Designing an antibody against a Bacillales SCP2 domain

A phenylalanine on a helix is the landmark of this site on an SCP2 domain-containing protein from Bacillales. Around it lie methionines, threonines, a strand and several lysines.

Target sequence: MSEQVTNASLAEIKQYIEKELNENPAPIADVNVVYQFDLTGDEEDSFQLQLNGGQAKVVPTSETTADCTLVMSADSFRKFLTGKLSGTVAFMTGKLKIKGELAKAMKLEQILKQYNING

Starting antibody Fv: VH: EVQLVESGGGLVQPGGSLRLSCAASGFTFSSYFMNWVRQAPGKGLEWVGEIQAKDTGYTTHYAESVKGRFTISRDDSKNSLYLQMNSLKTEDTAVYYCARLGGYIEDSGGDNGKKDPWGQGTTVTVSS VL: DIVMTQTPLSLSVTPGQPASISCKSSQSLDESNDDPSFNWVLQKPGQSPQRLIYEISNRASGVPDRFSGSGSGTDFTLKISRVEAEDVGVYYCMQIGIPTTFGQGTKLEIK

Here is the predicted structure of the unmutated complex.
């Protein structure tokens, strides 16, 4: 599973995240947060992970205001998802930049560790 | 303007104690990890330790050379970083800098990791 | 702990000429679950240190484009395409991690 994410396209990763969270909704049952990912570098992208009442949606960034935006390279994003880059270390070193509250980014990391993404 | 100002340095005997302060302004201090770095006379830079933010539990880490003797703390209501130094040794003689080495929040007086301020330093001399 | 080793330790350069400083880490900076961030710091005479390059190759705010950083793994390089009088000082490589560690410094002087 984690090797699938490491080598997958961003489109495949987005589908995988949405699928995993919806198939196993207990960790997100009480989470109501709009996360945004602004990916930088050669794989530039922007999309939202919308968590609402045990459901997850991954959508292109457009109209909904995010509660927390995580800004990172696509490479750092893959490492973050697979547990190869801790959120705290990424923030400490500047590989993760935040719009909003650091606490929400740390919460997302805790949530993702509960899934077979290899966190 | 982002500023860090150290104070509390001075002359102290071996085995003594000293507390350094660092006053922060121009950014949302409570959101950033903070560091102490020192420089012995005529020598290079040596990291002393870090303290993280409230949202990561105010976790601290120390260089081996100071572990058990130095304690980093912060008071977010006063925008202040502290270094308590106990059981001081002559090897601890240095200029001590507070620094923001990373830990970045957009639109709060920080930049996108392009700027990490260091203070002017405060001098600690440990001598008999 | 990651040991950072700089070469040369001293560099004397005629104004307008290029300069190059090497930094080697004792471990690959790409191999840990907690990737350290590689940086260059400049301390001008009588001043506090200041960030010059972050994340290997990105110039900090206000740093002229004659400074460039490169490298990967254990080998990193800072280049100055044309040294100016204001570039004098001590250059340190730094990796941000737990612990954060610095190279020994390279003193750059003008001939």
């Amino acid at each position: 599973m984690s090797e699938q994410v490491t080598n997958a396209s961003l489109a495949e990763i987005k589908q995988y995240i949405e699928k995993e969270l919806n198939e196993n909704p207990a960790p997100i049952a009480d989470v109501n947060v709009v996360y945004q990912f602004d990916l930088t570098g050669d794989e530039e992208d922007s999309f939202q992970l919308q968590l609402n009442g045990g459901q997850a949606k991954v959508v292109p960034t457009s109209e909904t205001t995010a509660d927390c935006t995580l800004v990172m390279s696509a490479d750092s994003f893959r490492k973050f998802l697979t547990g190869k880059l801790s959120g705290t270390v990424a923030f400490m070193t500047g590989k993760l930049k935040i719009k909003g509250e650091l606490a929400k980014a740390m919460k997302l990391e805790q949530i993702l560790k509960q899934y077979n993404i290899n966190g | 303007e982002v500023q860090l100002v150290e104070s509390g340095g001075g002359l102290v005997q071996p085995g003594g104690s000293l507390r350094l302060s660092c006053a922060a302004s121009g950014f949302t201090f409570s959101s950033y990890f903070m560091n102490w770095v020192r420089q012995a006379p005529g020598k290079g830079l040596e990291w002393v330790g870090e303290i993280q933010a409230k949202d990561t539990g105010y976790t601290t880490h120390y260089a081996e050379s100071v572990k058990g003797r130095f304690t980093i703390s912060r008071d977010d209501s006063k925008n202040s970083l502290y270094l308590q130094m106990n059981s001081l040794k002559t090897e601890d003689t240095a200029v001590y800098y507070c620094a923001r080495l990373g830990g970045y929040i957009e639109d709060s007086g920080g930049d996108n990791g392009k700027k990490d301020p260091w203070g002017q330093g405060t001098t600690v001399t440990v001598s008999s | 702990d990651i040991v950072m080793t700089q070469t040369p330790l001293s560099l004397s350069v005629t104004p307008g000429q290029p300069a190059s400083i090497s930094c080697k880490s004792s471990q690959s900076l790409d191999e840990s679950n907690d990737d350290p961030s590689f940086n260059w710091v400049l301390q001008k005479p009588g001043q506090s240190p200041q960030r010059l390059i972050y994340e290997i190759s990105n110039r900090a705010s206000g740093v002229p484009d004659r400074f460039s950083g490169s490298g990967s793994g254990t080998d990193f390089t800072l280049k100055i395409s044309r040294v100016e009088a204001e570039d004098v000082g001590v250059y340190y490589c730094m990796q941000i991690g737990i612990p954060t560690t610095f190279g020994q410094g390279t003193k750059l002087e003008i001939k």

All structures and effects on binding here are a computer model's guesses, presumably reasonable but never measured. Residues are numbered sequentially along each chain, without an antibody numbering scheme. Each trial is compared with the reference, the best design so far, which is initially the starting antibody.

Is heavy-chain G102I/N112D a favourable change for binding? No, it is predicted to be very unfavourable. In CDR-H3, heavy-chain Gly102 grazes target Phe91 and Met92, while heavy-chain Asn112 rests against target Lys97. The variant has no reliable placement on the target. Isoleucine may crowd the helix, but the two changes cannot be separated.

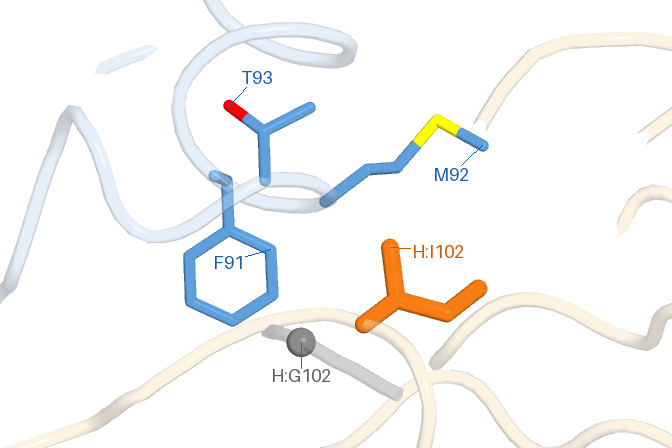
Heavy-chain G102I is shown with the old side chain gray, the new one orange, and target Phe91, Met92 and Thr93 blue. These views use one predicted model apiece and draw its polar contacts as dashes; the discussion ignores those that don't recur across predictions.

Is the light-chain N33Q/S37N variant a stronger binder than the reference, or a weaker one? A weaker one, by prediction. In CDR-L1, light-chain Asn33 lies against target Lys84, whereas glutamine finds no lasting contact. Light-chain Asn37 still touches target Thr93 but lacks serine's hydrogen bond to its backbone, perhaps because the amide is too long. Elsewhere, contacts with target Val89 and Ile98 and a hydrogen bond to target Ala103 are lost.

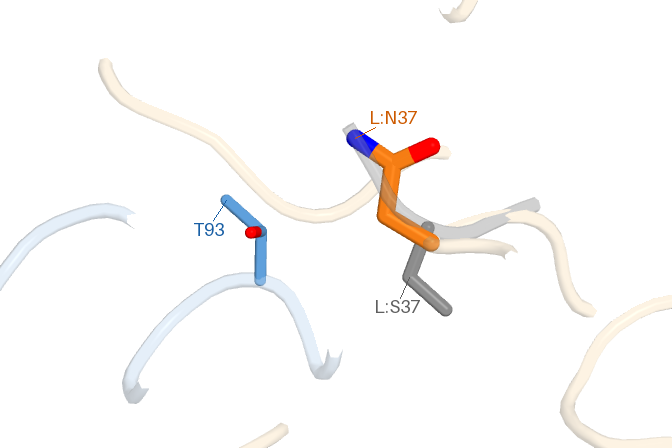
Light-chain S37N appears beside target Thr93, with the old binder laid onto the new pose.

What does heavy-chain G102R/E106D do to complex formation? It is predicted to disfavour it strongly. Arginine puts a long, charged side chain where glycine skims target Phe91 and Met92. Heavy-chain Glu106 forms a backbone hydrogen bond with target Ile98 and a salt bridge with target Lys99; aspartate keeps the charge with less reach. No trustworthy pose emerges, so crowding by arginine is only a possibility.

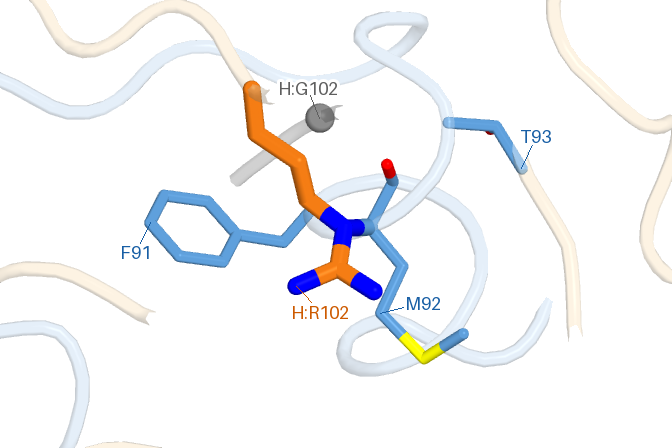
Heavy-chain G102R is drawn with target Phe91, Met92 and Thr93.

Does heavy-chain I105D with light-chain D35E compromise recognition of the target? Yes, predicted recognition suffers severely. Heavy-chain Ile105 nestles against target Phe91 and Ile98, and light-chain Asp35 forms a salt bridge with target Lys79. The variant's contacts are uncertain. Putting a charge on a hydrophobic patch seems costlier than lengthening an acid, though either could contribute.

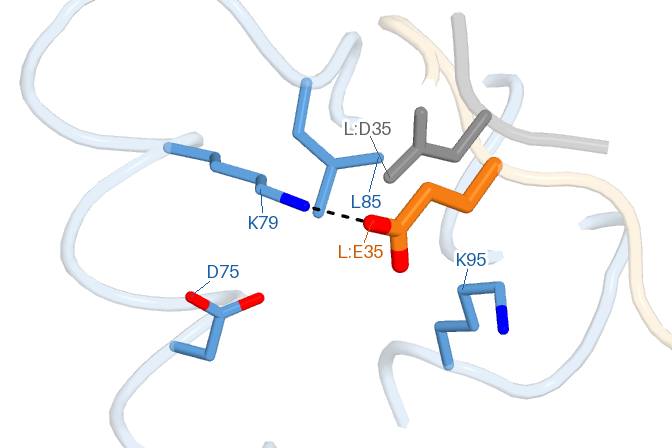
Light-chain D35E is shown among target Asp75, Lys79, Leu85 and Lys95.

Would heavy-chain G57D with light-chain S37D be favourable for binding? No, the pair is computed to be highly unfavourable. Heavy-chain Gly57, in CDR-H2, has no consistent target contact, while light-chain Ser37 bonds to the backbone of target Thr93. The variant cannot be placed convincingly. Aspartate's charged side chain cannot donate a hydrogen bond as serine's can, which may matter here.

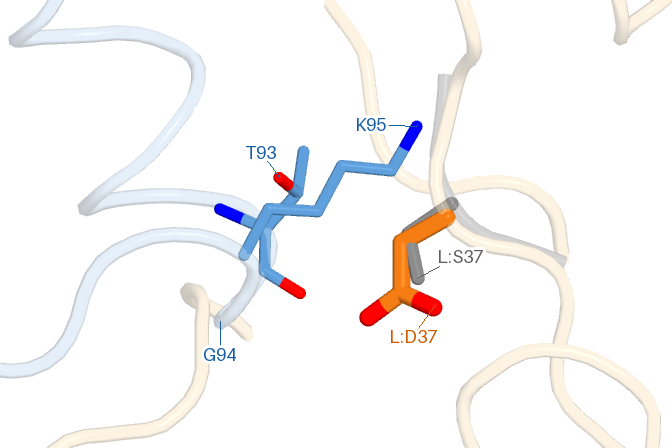
Light-chain S37D is laid onto the earlier design's pose beside target Thr93, Gly94 and Lys95.

Does heavy-chain Y104P with light-chain D34N make a stronger or a weaker binder? A much weaker one is predicted. Heavy-chain Tyr104 lies along target Lys97 and pairs its backbone with that of target Ile98. Light-chain Asp34, which loses its charge, touches target Val89. Proline is poorly suited to strand pairing and may disrupt it, but there is no dependable pose to confirm this.

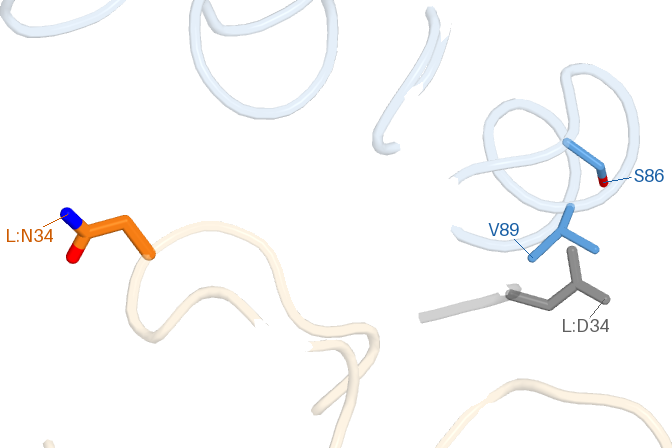
Light-chain D34N is laid onto the earlier design's pose near target Ser86 and Val89.

How does heavy-chain D55I/G113Y affect complex formation? Formation is expected to be heavily disfavoured. Heavy-chain Asp55 sits against target Leu102 and Ala103 and hydrogen-bonds to the latter's backbone, which an isoleucine side chain cannot do. Heavy-chain Gly113 makes no regular contact, though tyrosine could reshape CDR-H3. With the variant's placement unresolved, both explanations stay open.

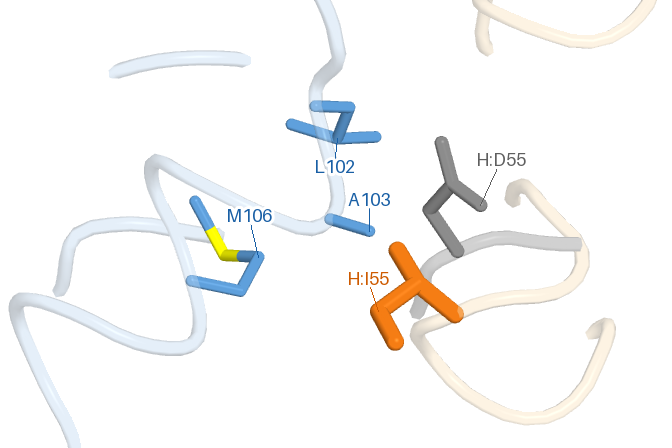
Heavy-chain D55I appears with target Leu102, Ala103 and Met106.

Is recognition compromised by heavy-chain G102H with light-chain N33D? Yes, modelled recognition falls sharply. Histidine adds a ring where glycine brushes target Phe91 and Met92. Aspartate might seem a good replacement for the asparagine beside target Lys84, yet no credible pose results. Every bulky replacement of heavy-chain Gly102 so far fares badly, suggesting limited room, although each comes with another change.

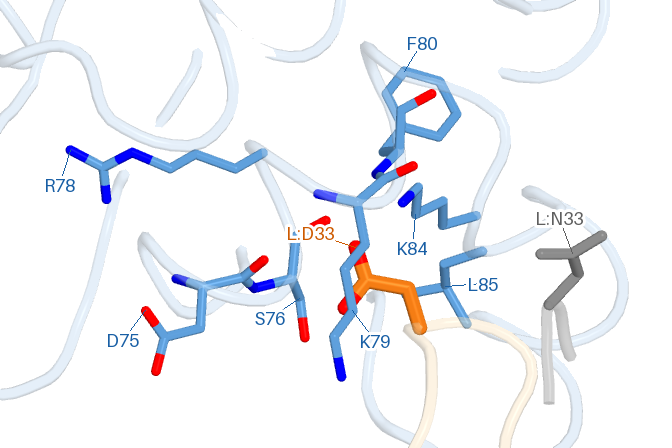
Light-chain N33D is laid onto the earlier design's pose near target residues including Lys79, Lys84 and Leu85.

Is heavy-chain Q52M with light-chain S37N favourable for binding? No, the prediction is very unfavourable. Heavy-chain Gln52 only just reaches target Thr88, and light-chain Ser37 is again the partner of target Thr93. The variant has no clear binding position. The drop is larger than in the earlier S37N trial, which these contacts do not explain.

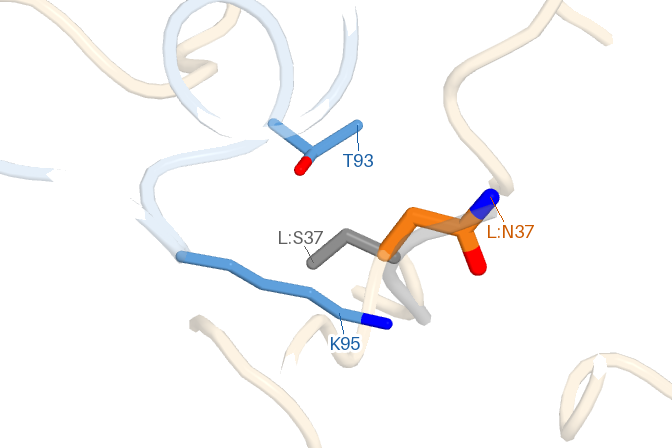
Light-chain S37N is laid onto the earlier design's pose beside target Thr93 and Lys95.

Which describes heavy-chain N112D with light-chain S37D, stronger than the reference or weaker? Far weaker, as modelled. Acids replace the neutral residues touching target Lys97 and Thr93, and the complex can no longer be predicted reliably. Nearby target lysines apparently do not guarantee that extra negative charge helps.

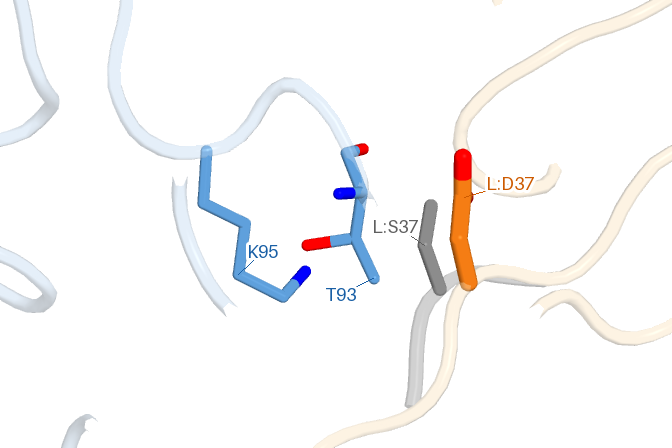
Light-chain S37D is drawn with target Thr93 and Lys95.

What happens to complex formation with light-chain D34M/I96S? It is predicted to be greatly disfavoured. Methionine replaces the acid next to target Val89, and serine replaces a CDR-L3 isoleucine that covers target Met92 and Thr93. Losing that hydrophobic cover is a plausible cost, but the variant's pose is too uncertain to tell.

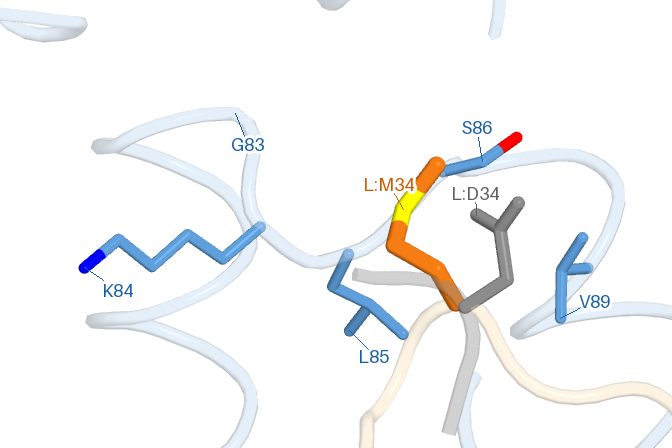
Light-chain D34M appears near target residues including Lys84, Leu85 and Val89.

Does heavy-chain E106I with light-chain P36F compromise recognition? No, predicted recognition improves, and this variant replaces the starting design as the reference. Heavy-chain Ile106 gives up the salt bridge to target Lys99, keeps the backbone bond to target Ile98, and lies across target Lys97, Ile98 and Lys99. Its branched, nonpolar side chain probably suits both the strand and the lysines' hydrocarbon stems.

Light-chain Pro36 hardly meets target Lys95, whereas the new phenylalanine hydrogen-bonds to it through its own backbone, as light-chain Asn33 now does. Light-chain Asp34 trades target Val89 for Leu85 and takes over the salt bridge to target Lys79 from light-chain Asp35. Either change could account for the gain.

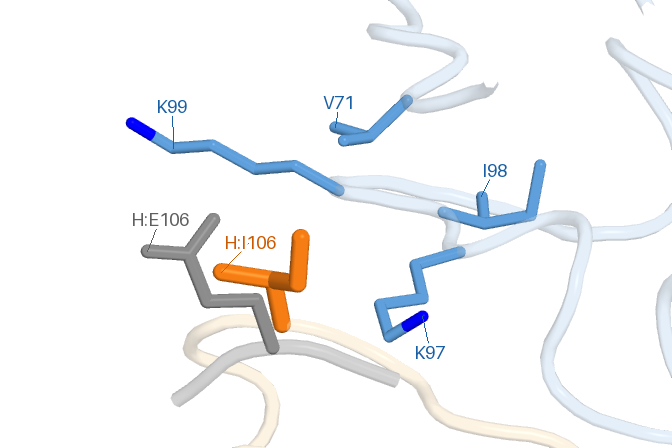
Heavy-chain E106I is shown with target Val71, Lys97, Ile98 and Lys99.

Is light-chain S32Y/F36E a favourable change to this reference? No, it is predicted to be unfavourable and is not kept. Light-chain Ser32 and Phe36 use their backbones to bond with target Lys79 and Lys95, respectively. Tyrosine merely leans on target Lys79, and glutamate on target Gly94. Light-chain Asp30 gains contact with target Lys95, but light-chain Asn33 loses its bond there, and light-chain Asp34 leaves target Lys79 and Leu85. The loop seems to settle into a poorer arrangement.

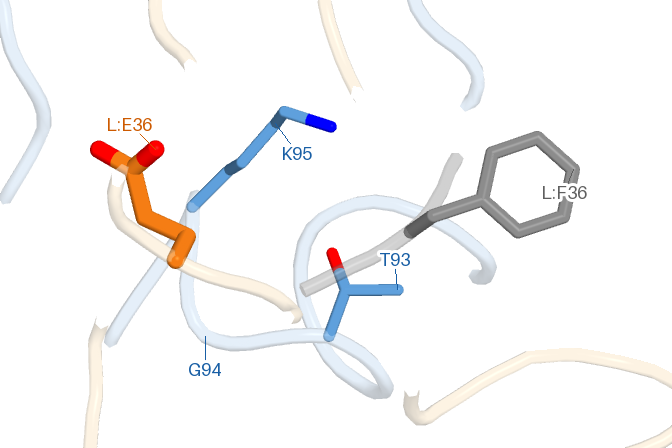
Light-chain F36E appears with target Thr93, Gly94 and Lys95, with the old binder laid onto the new pose.

Is the heavy-chain S31K/T56V variant a stronger binder than the reference, or a weaker one? A stronger one, by prediction, and both changes are kept. Heavy-chain Lys31 grazes target Phe91, as serine does, and also target Gly100. Heavy-chain Val56 drops threonine's contact with target Thr88 but stays against target Leu102 and Met106, while heavy-chain Phe33 gains contact with target Leu102. A methyl in place of a hydroxyl may suit this nonpolar patch, although neither change is tested alone.

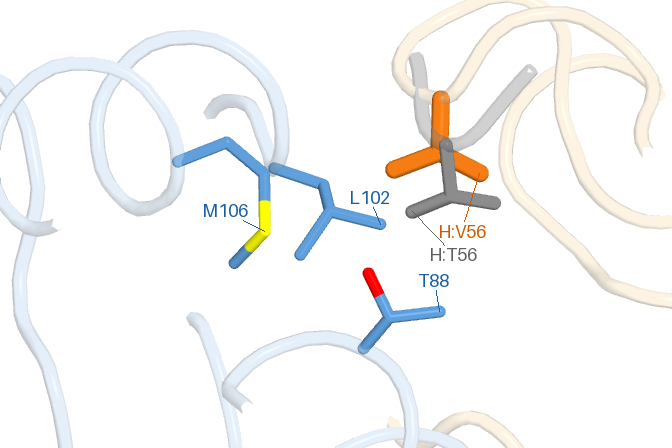
Heavy-chain T56V is drawn with target Thr88, Leu102 and Met106.

The best design overall carries heavy-chain S31K/T56V/E106I and light-chain P36F. It is predicted to bind far better than the start, with moderate confidence in the modelled interface.

Final sequence: VH: EVQLVESGGGLVQPGGSLRLSCAASGFTFSKYFMNWVRQAPGKGLEWVGEIQAKDVGYTTHYAESVKGRFTISRDDSKNSLYLQMNSLKTEDTAVYYCARLGGYIIDSGGDNGKKDPWGQGTTVTVSS VL: DIVMTQTPLSLSVTPGQPASISCKSSQSLDESNDDFSFNWVLQKPGQSPQRLIYEISNRASGVPDRFSGSGSGTDFTLKISRVEAEDVGVYYCMQIGIPTTFGQGTKLEIK

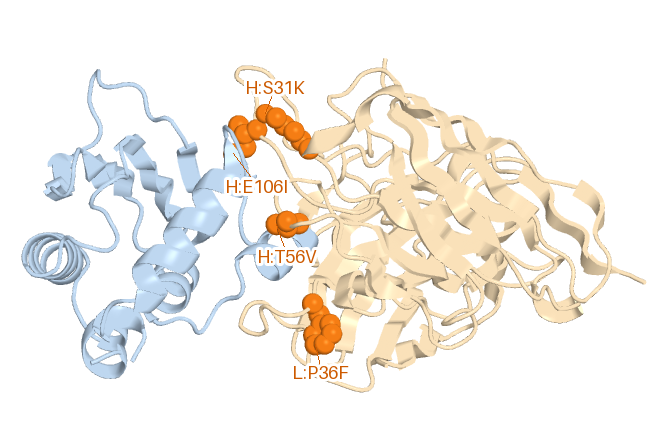
The whole final complex shows the target pale blue, the binder pale orange, and side chains that differ from the start as orange spheres.

What does this target want from a binder? The predictions favour hydrophobic cover for its helices and backbone pairing along its strand. Heavy-chain Phe33 and Ile105 meet target Phe91, light-chain Ile96 and Ile98 meet target Met92, and heavy-chain Val56 meets target Leu102 and Met106. Heavy-chain Gly103 bonds to the backbone of target Phe91, while the strand-friendly heavy-chain Tyr104 and Ile106 pair with target Ile98.

Around this core, they favour well-placed polar groups: light-chain Ser37 and heavy-chain Asp55 as short side chains bonding to target backbone, the light-chain acids Asp34 and Glu55 facing target Lys79 and Lys97, and a CDR-L1 backbone that reaches target Lys79 and Lys95, as it does with light-chain Phe36. Since all changes come in pairs, advice on single positions is inferred. The predictions argue against bulk at heavy-chain Gly102, proline or buried charge at heavy-chain Tyr104 and Ile105 respectively, asparagine or aspartate at light-chain Ser37, and adding acids simply because target lysines are near.